# Fitting a helical minibinder to an E2 ubiquitin-conjugating enzyme

A protein surface that mixes exposed hydrocarbon with polar groups poses an awkward chemical problem: a binder has to cover the greasy side chains without stranding the neighbouring amides and charges away from water. The site studied here, on an N-terminal E2 ubiquitin-conjugating enzyme from Actinopteri, was of this kind, with leucines and aromatic rings lying among glutamines and asparagines.

The target sequence was: MESRLYKTGLFFDVIHRLQKELLALQNDPPPGMTLNEKSVQNTITQWIVDMEGASGTLYEGEKFQLLFKFSGRYPFDSPQVMFTGDNIPVHPHVYSNGHICLSILTEDWSPALSVQSVCLSIISMLSSCKEKVSVSRNNAVVSLICFDICFVT

The starting design, a 68-residue minibinder with two helices, was: QSARERRERRLIRRLKKTEKQIHRVILKLLRVSKSKSPDAAAIKARLERELDELYKKYKRLLEEFQAA

Backbone model:
Amino acid sequence: MESRLYKTGLFFDVIHRLQKELLALQNDPPPGMTLNEKSVQNTITQWIVDMEGASGTLYEGEKFQLLFKFSGRYPFDSPQVMFTGDNIPVHPHVYSNGHICLSILTEDWSPALSVQSVCLSIISMLSSCKEKVSVSRNNAVVSLICFDICFVT
Amino acid sequence: QSARERRERRLIRRLKKTEKQIHRVILKLLRVSKSKSPDAAAIKARLERELDELYKKYKRLLEEFQAA
């Protein structure tokens, strides 16, 4: 029932925080990143950020999309972030389905962090890659831990 | 109980209307962020004031709903 949603009051706090971060991203985007304005036409609790691989990296000239989803407890819960769309990068910390294995999205998340912090970490993750390989079989345990943490609504 | 339920439905409709108004203003702010118009700063300031008033209205409606 919609009544239960409003009794918690969480929607107001999330929207207020997200409005500030959305405008901050628009005004001062991380390198090679652009908010996809069409993605927020119906809601601001789910966004797409378009990105291009940095010059001098293995991903130079490649274009990716990041999907951000925000729970009603954001920023106390981390954003759920994954690569989406037709071009998912091949990377040791990125699964073929687009899920990203980064500690700041799970156990090291802090409400003091922001979407811009996450974006900069993803840029750094891609830029430091020495070889395009996907998450190996030996990393399957880490993969399960990442998925288990990103479960709640 | 049916009188309380009718009041709650009316408050929910007002909350949803205000949410749509807030969203519309946020979209306008996103557009003005990219604008190079000499009027962009004035337009942004007006939209920010409108958004503040909408947040105040939403908060009052939410408190009214939660008190019922």

All structures and effects on binding were computed rather than measured, each verdict resting on a prediction model's assessment of the interface. A script chose the edits, and each variant was made from and compared with the best design so far, called the parent.

## The rim and the target's N-terminal aromatic residues

The first variant changed lysine 44 to arginine in the binder's second helix, where the lysine only grazed target Asn27. The edit was predicted to be neutral and was not kept. Arg44 made no steady contact with the target, suggesting that the choice of cation mattered little here.

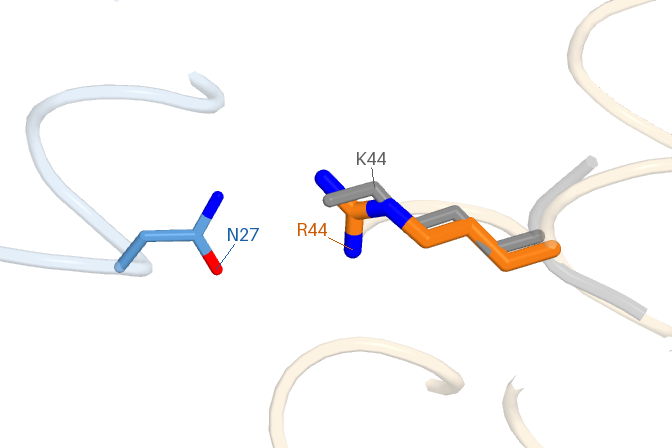
Lysine 44 to arginine beside target Asn27, with the old side chain in gray, the new one in orange and the target in blue. These views use one predicted model apiece and draw its polar contacts as dashes; the discussion ignores those that don't recur across predictions.

Glutamate 19 to phenylalanine and leucine 27 to threonine were made together in the first helix. Glu19 had hydrogen-bonded to target Tyr6 and rested against Tyr6 and Phe11, while Leu27 had covered target Val40 and Gln41. This variant greatly underperformed the parent in silico. It could not be placed reliably on the target, so no contacts explained the result or separated the two edits.

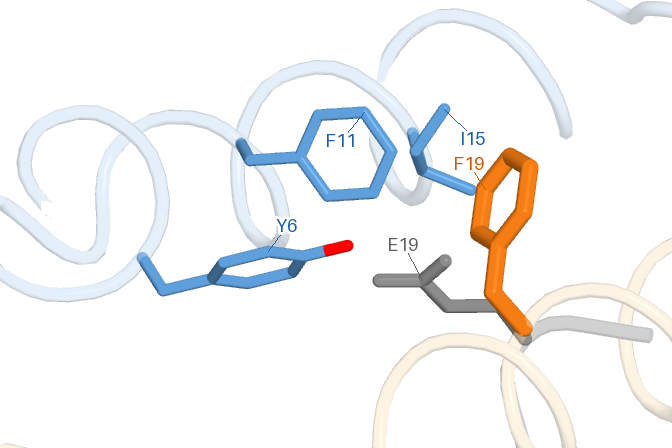
Glutamate 19 to phenylalanine, with target Tyr6, Phe11 and Ile15.

In the second helix, tyrosine 55 to methionine was paired with phenylalanine 65 to tyrosine. Tyr55 had lain against target Phe12 and His16, and Phe65 against target Ser3, Tyr6 and Lys7. The pair was predicted to be beneficial, and the variant became the parent. Met55 kept both partners and added target Ile15, while Tyr65 stayed on Tyr6 and Lys7 and made a backbone hydrogen bond to the latter. Binder Lys59 and Leu62 also reached Phe12, although binder Leu51 loosened from target Gln19 and binder Gln66 lost its hydrogen bond to Lys7. Flexible methionine may have let the helix settle around Phe12, but neither edit was tested alone.

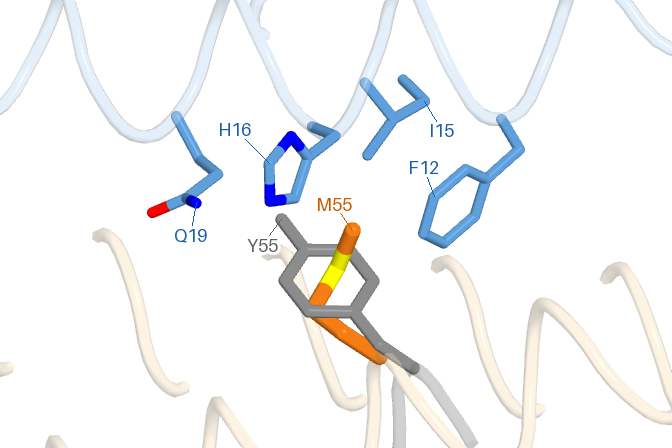
Tyrosine 55 to methionine among target Phe12, Ile15, His16 and Gln19.

## The central leucines and their surroundings

Leucine 30 to isoleucine altered a binder residue that nestled among target Leu22, Leu23, Gln26 and Leu35, with a backbone hydrogen bond to Gln26. The variant was expected to be a weaker binder. Ile30 kept its hold on Gln26 and touched target Glu37 but lost all three leucines, and binder Ser33 moved its hydrogen bond from target Asn27 to Gln26. Isoleucine branches closer to the backbone and probably fitted this hydrophobic patch less well, a cost that a new salt bridge from binder Lys34 to Glu37 did not offset.

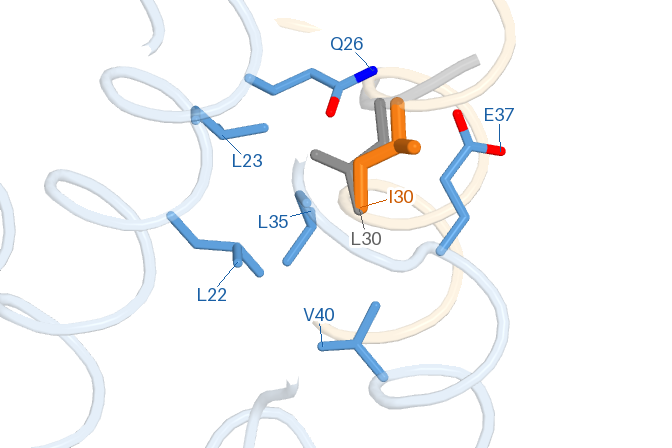
Leucine 30 to isoleucine, with target Leu22, Leu23, Gln26, Leu35 and Glu37.

The next variant combined isoleucine 26 to methionine with leucine 62 to tyrosine. Ile26 had contacted target Gln19 and Ile44, and Leu62 target Tyr6 and Phe12. By the score, it was far inferior to the parent. Met26 exchanged Gln19 for target Leu22. Tyr62 kept both aromatic partners and hydrogen-bonded to the target backbone at Tyr6 and Gly9, while binder Gln66 lost its contacts with Tyr6 and Lys7. Either replacement could have disturbed the seating of the helices, but the contacts did not account for so large a decline.

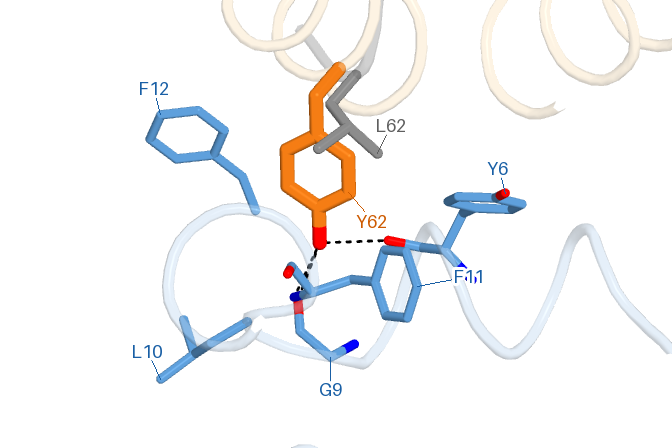
Leucine 62 to tyrosine, with target Tyr6, Gly9, Leu10, Phe11 and Phe12.

Histidine 23 to threonine was tried with lysine 34 to arginine. His23 had hydrogen-bonded to the backbone of target Val40 and lain along the adjoining loop of Gln41, Asn42 and Thr43, whereas Lys34 had leaned on target Gln26. Together the edits were predicted to be very harmful. No dependable binding geometry emerged. Loss of the imidazole's fit to the loop was a plausible cause, although the arginine could have contributed.

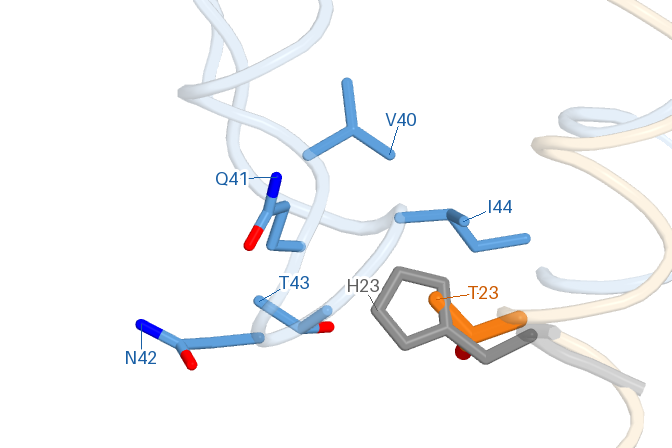
Histidine 23 to threonine beside the target segment from Val40 to Ile44.

At the binder's C terminus, alanine 68 to valine enlarged a residue that just brushed target Lys7. The variant performed about as well as the parent in silico and was not retained. Val68 made the same marginal contact, so its extra methyl groups presumably found little to cover.

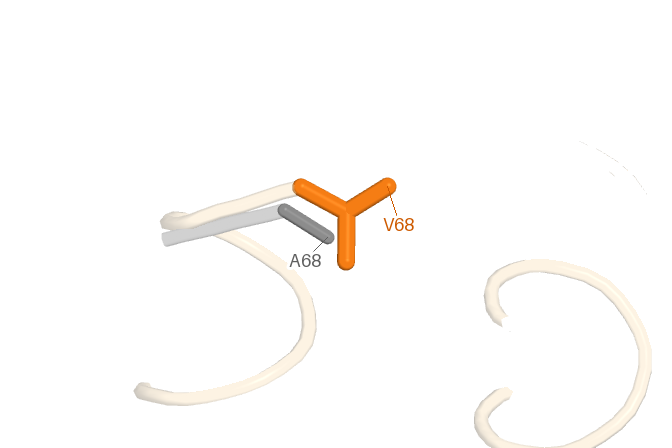
Alanine 68 to valine, with no target residue near enough to be drawn.

Leucine 30 to aspartate was combined with leucine 51 to arginine. Leu30 had occupied the patch formed by target Leu22, Leu23 and Leu35, while Leu51 had only skimmed target Gln19 and Leu23. A much weaker binder was predicted. The model could not settle on a pose with confidence. Burying a carboxylate among leucines would be costly, though its effect could not be separated from that of the arginine.

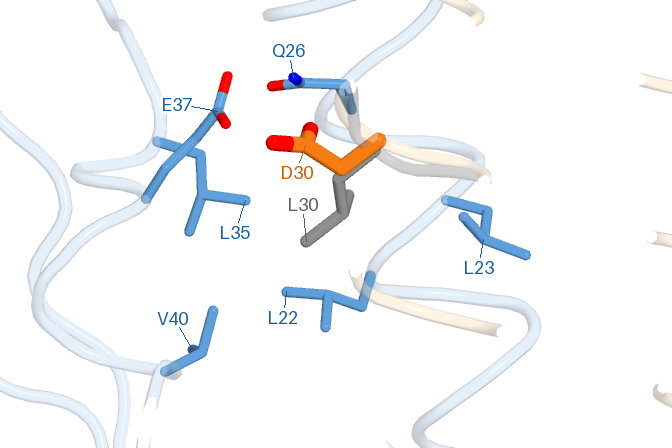
Leucine 30 to aspartate, overlaid on the parent's pose, with target Leu22, Leu23, Gln26 and Leu35.

Another variant carried leucine 30 to histidine and tyrosine 65 to tryptophan, replacing the binder's contact with that same patch and the ring that lay on target Tyr6 and Lys7. It underperformed in silico by a wide margin. Its placement was again uncertain. A polar ring at position 30 may have suited the leucines poorly, in keeping with the other replacements there, but the bulky indole remained a possible cause too.

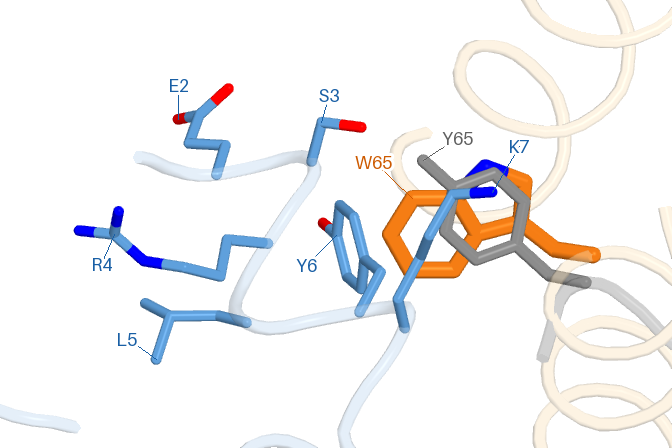
Tyrosine 65 to tryptophan, with the target stretch from Glu2 to Lys7.

Lysine 44 to histidine and leucine 51 to threonine changed two peripheral binder residues, the first lightly touching target Asn27 and the second target Gln19 and Leu23. The combination was predicted to be deleterious. His44 still grazed Asn27, and Thr51 grazed only Gln19. These small differences explained little; threonine's lower helix propensity or smaller hydrophobic surface may have weakened the binder's own structure.

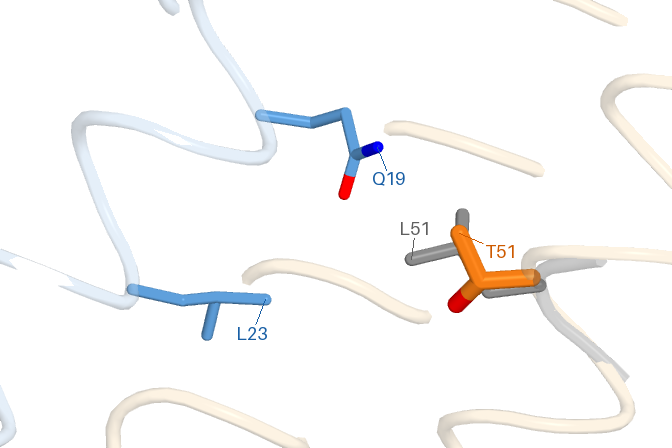
Leucine 51 to threonine near target Gln19 and Leu23.

## Around the target's Val40 and the adjoining loop

Arginine 24 to glutamine removed a charge from a first-helix position with no lasting target contact. The edit was predicted to be harmless, and the parent stayed in place. Gln24 was equally detached, which probably accounted for the lack of effect.

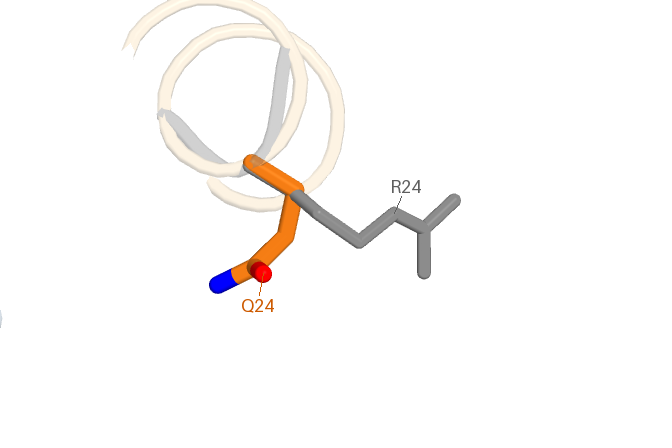
Arginine 24 to glutamine, with no target residue within drawing distance.

Leucine 27 to glycine removed the binder side chain that covered target Val40 and Gln41. This variant was far inferior by the score. Gly27 had no steady partner, and the hydrogen bond between binder Ser33 and target Asn27 disappeared. The single edit pointed to the importance of this leucine, probably for its packing, although glycine also tends to destabilize helices.

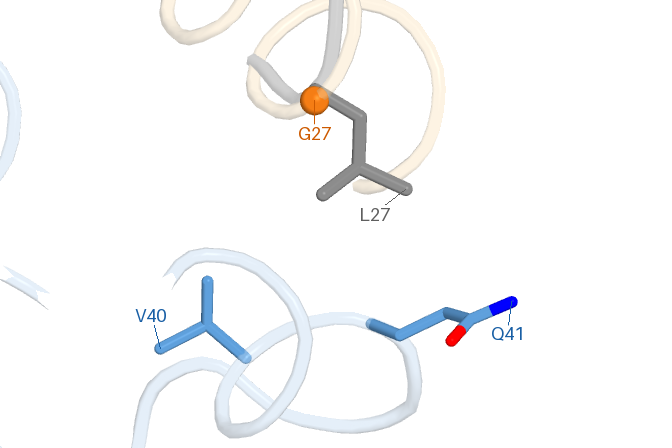
Leucine 27 to glycine opposite target Val40 and Gln41.

Leucine 27 to alanine was then paired with lysine 34 to leucine, changing the residue on target Val40 and Gln41 and the one on target Gln26. The result was expected to be a much weaker binder. Leu34 still touched Gln26, but Ala27 reached only Gln41, and binder His23 and Ser33 lost their hydrogen bonds to the target. Since alanine favors helices, lost coverage of Val40 seemed a better shared explanation than flexibility, with the caveat that position 34 had also changed.

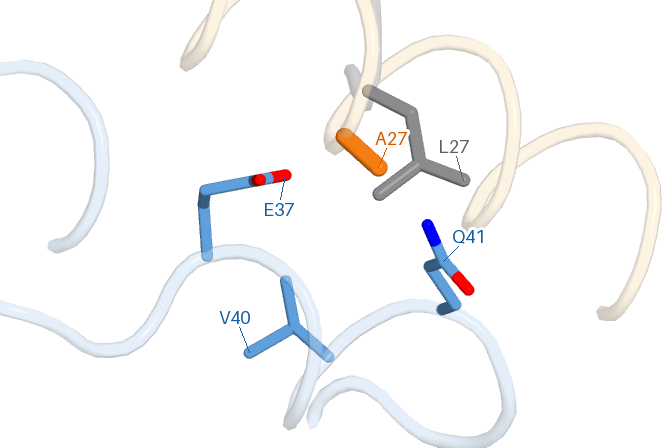
Leucine 27 to alanine, with target Glu37, Val40 and Gln41.

Histidine 23 to serine, made alone, shortened the binder residue that bonded to the backbone of target Val40 and spanned Gln41 to Thr43. The edit was predicted to be strongly deleterious. Ser23 retained target Asn42 and Thr43 but lost Gln41 and the hydrogen bond, while binder Leu29 parted from target Leu23. Serine, like threonine before it, was probably too short to do the imidazole's job.

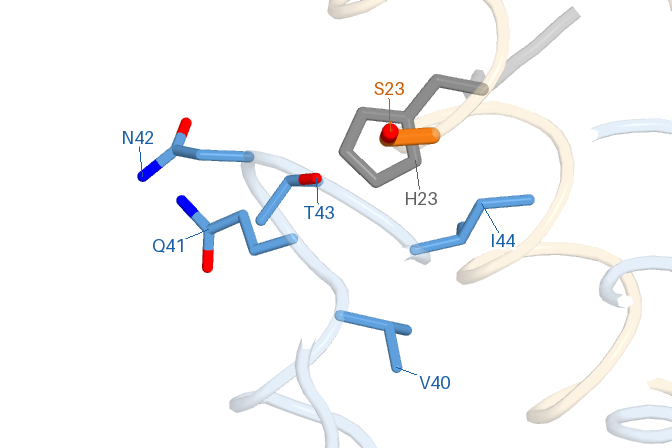
Histidine 23 to serine, with target Val40, Gln41, Asn42, Thr43 and Ile44.

Leucine 27 to glutamate came with leucine 51 to phenylalanine. Leu27 had rested on target Val40 and Gln41, and Leu51 had sat at the fringe of target Gln19 and Leu23. In silico, the variant underperformed severely. Phe51 engaged Gln19, but Glu27 contacted only Gln41, and binder Leu29 again left Leu23. Although the phenylalanine's share was unknown, every replacement of Leu27 that could be placed had lost Val40, suggesting a need for a sizeable nonpolar side chain there.

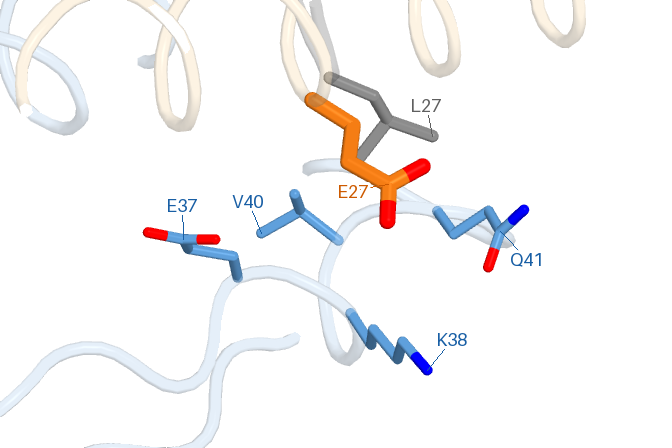
Leucine 27 to glutamate, with target Glu37, Lys38, Val40 and Gln41.

## The target's N-terminal segment and the binder's outer surface

Leucine 15 to alanine trimmed a first-helix residue that lay against target Tyr6. The variant outperformed the parent in silico and replaced it. Ala15 only brushed target Leu10, but the surrounding interface was reorganized. Binder Glu19 and Leu62 gave up Tyr6, with Leu62 now lying on target Leu5, Leu10 and Phe12. Binder Ile12 met target Thr8, and binder Glu8 formed a salt bridge with target Arg4, although the binder's own Arg4 also came close to that like charge. The smaller side chain may have allowed the target's N-terminal segment to lie more favorably against both helices.

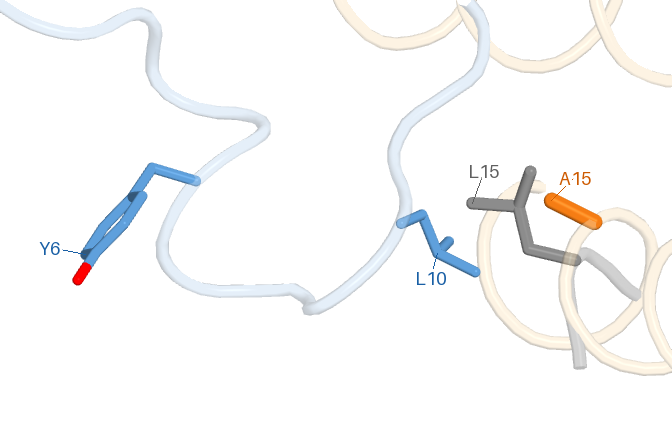
Leucine 15 to alanine beside target Tyr6 and Leu10.

In this new parent, leucine 62 to arginine put a charge where the leucine had touched target Leu5, Leu10 and Phe12. The predicted effect was neutral, and the edit was not carried forward. The pose shifted, with Arg62 lying on target Gly9 and Phe12. Binder Ile12 and Ala15 met target Tyr6, and a salt bridge from binder Lys16 to target Glu2 replaced the one to target Arg4. This end of the interface apparently allowed alternative arrangements of similar quality.

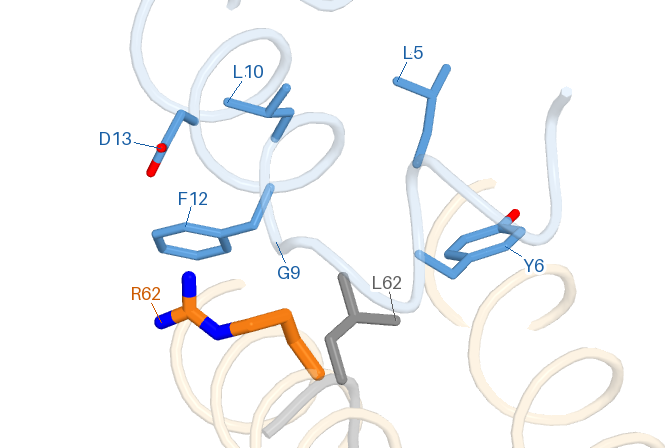
Leucine 62 to arginine, with target Leu5, Tyr6, Gly9, Leu10, Phe12 and Asp13.

Serine 37 to alanine, in the binder's connecting loop, was combined with glutamate 53 to arginine in the second helix. Neither original residue had a steady partner on the target. The variant was about level with the parent by the score and was not adopted. Both new side chains also stayed clear of the target, presumably explaining why even a charge reversal was tolerated.

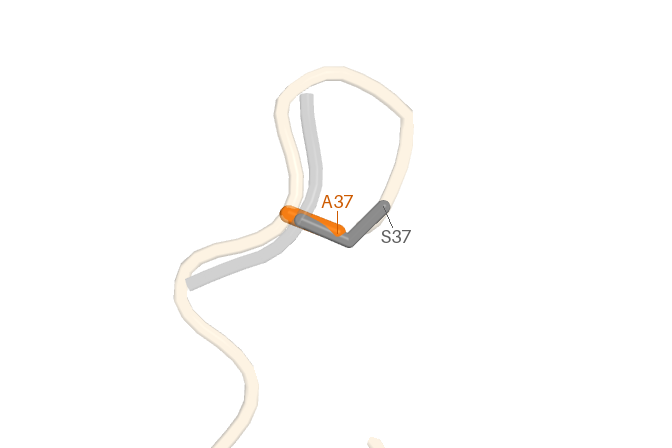
Serine 37 to alanine, with no target residue close enough to appear.

## The interface as a whole

The best design carried leucine 15 to alanine, tyrosine 55 to methionine and phenylalanine 65 to tyrosine. It was far superior to the starting design by the score, and its interface was predicted with confidence.

Its sequence was: QSARERRERRLIRRAKKTEKQIHRVILKLLRVSKSKSPDAAAIKARLERELDELMKKYKRLLEEYQAA

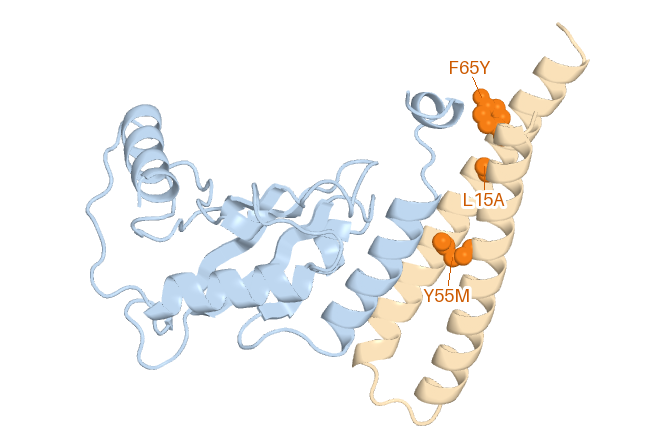
The whole final complex, with the target in pale blue, the binder in pale orange and the side chains that differ from the start as orange spheres.

The predictions favored preserving three residues on the binder's first helix: histidine at 23 to reach the backbone of target Val40 and line the following loop, leucine at 27 to cover target Val40 and Gln41, and leucine at 30 to fit among target Leu22, Leu23 and Leu35. Around them, binder Ile26 and Leu29 supplied further packing, and Ser33 hydrogen-bonded to target Asn27. On the second helix, the predictions favored a flexible hydrophobic methionine at 55, against target Phe12, Ile15 and His16, together with tyrosine at 65 beside the target's N-terminal segment. Near that segment, a small side chain at binder position 15 was preferred to leucine.

The changes to avoid, according to the predictions, were short side chains at 23, small or polar ones at 27, and beta-branched or polar ones at 30, although several of these were tested only alongside another edit. Methionine at 26 with tyrosine at 62, and histidine at 44 with threonine at 51, were disfavored as pairs. Arginine at 44 or 62 and the edits tried at 24, 37, 53 and 68 were tolerated but brought no predicted gain.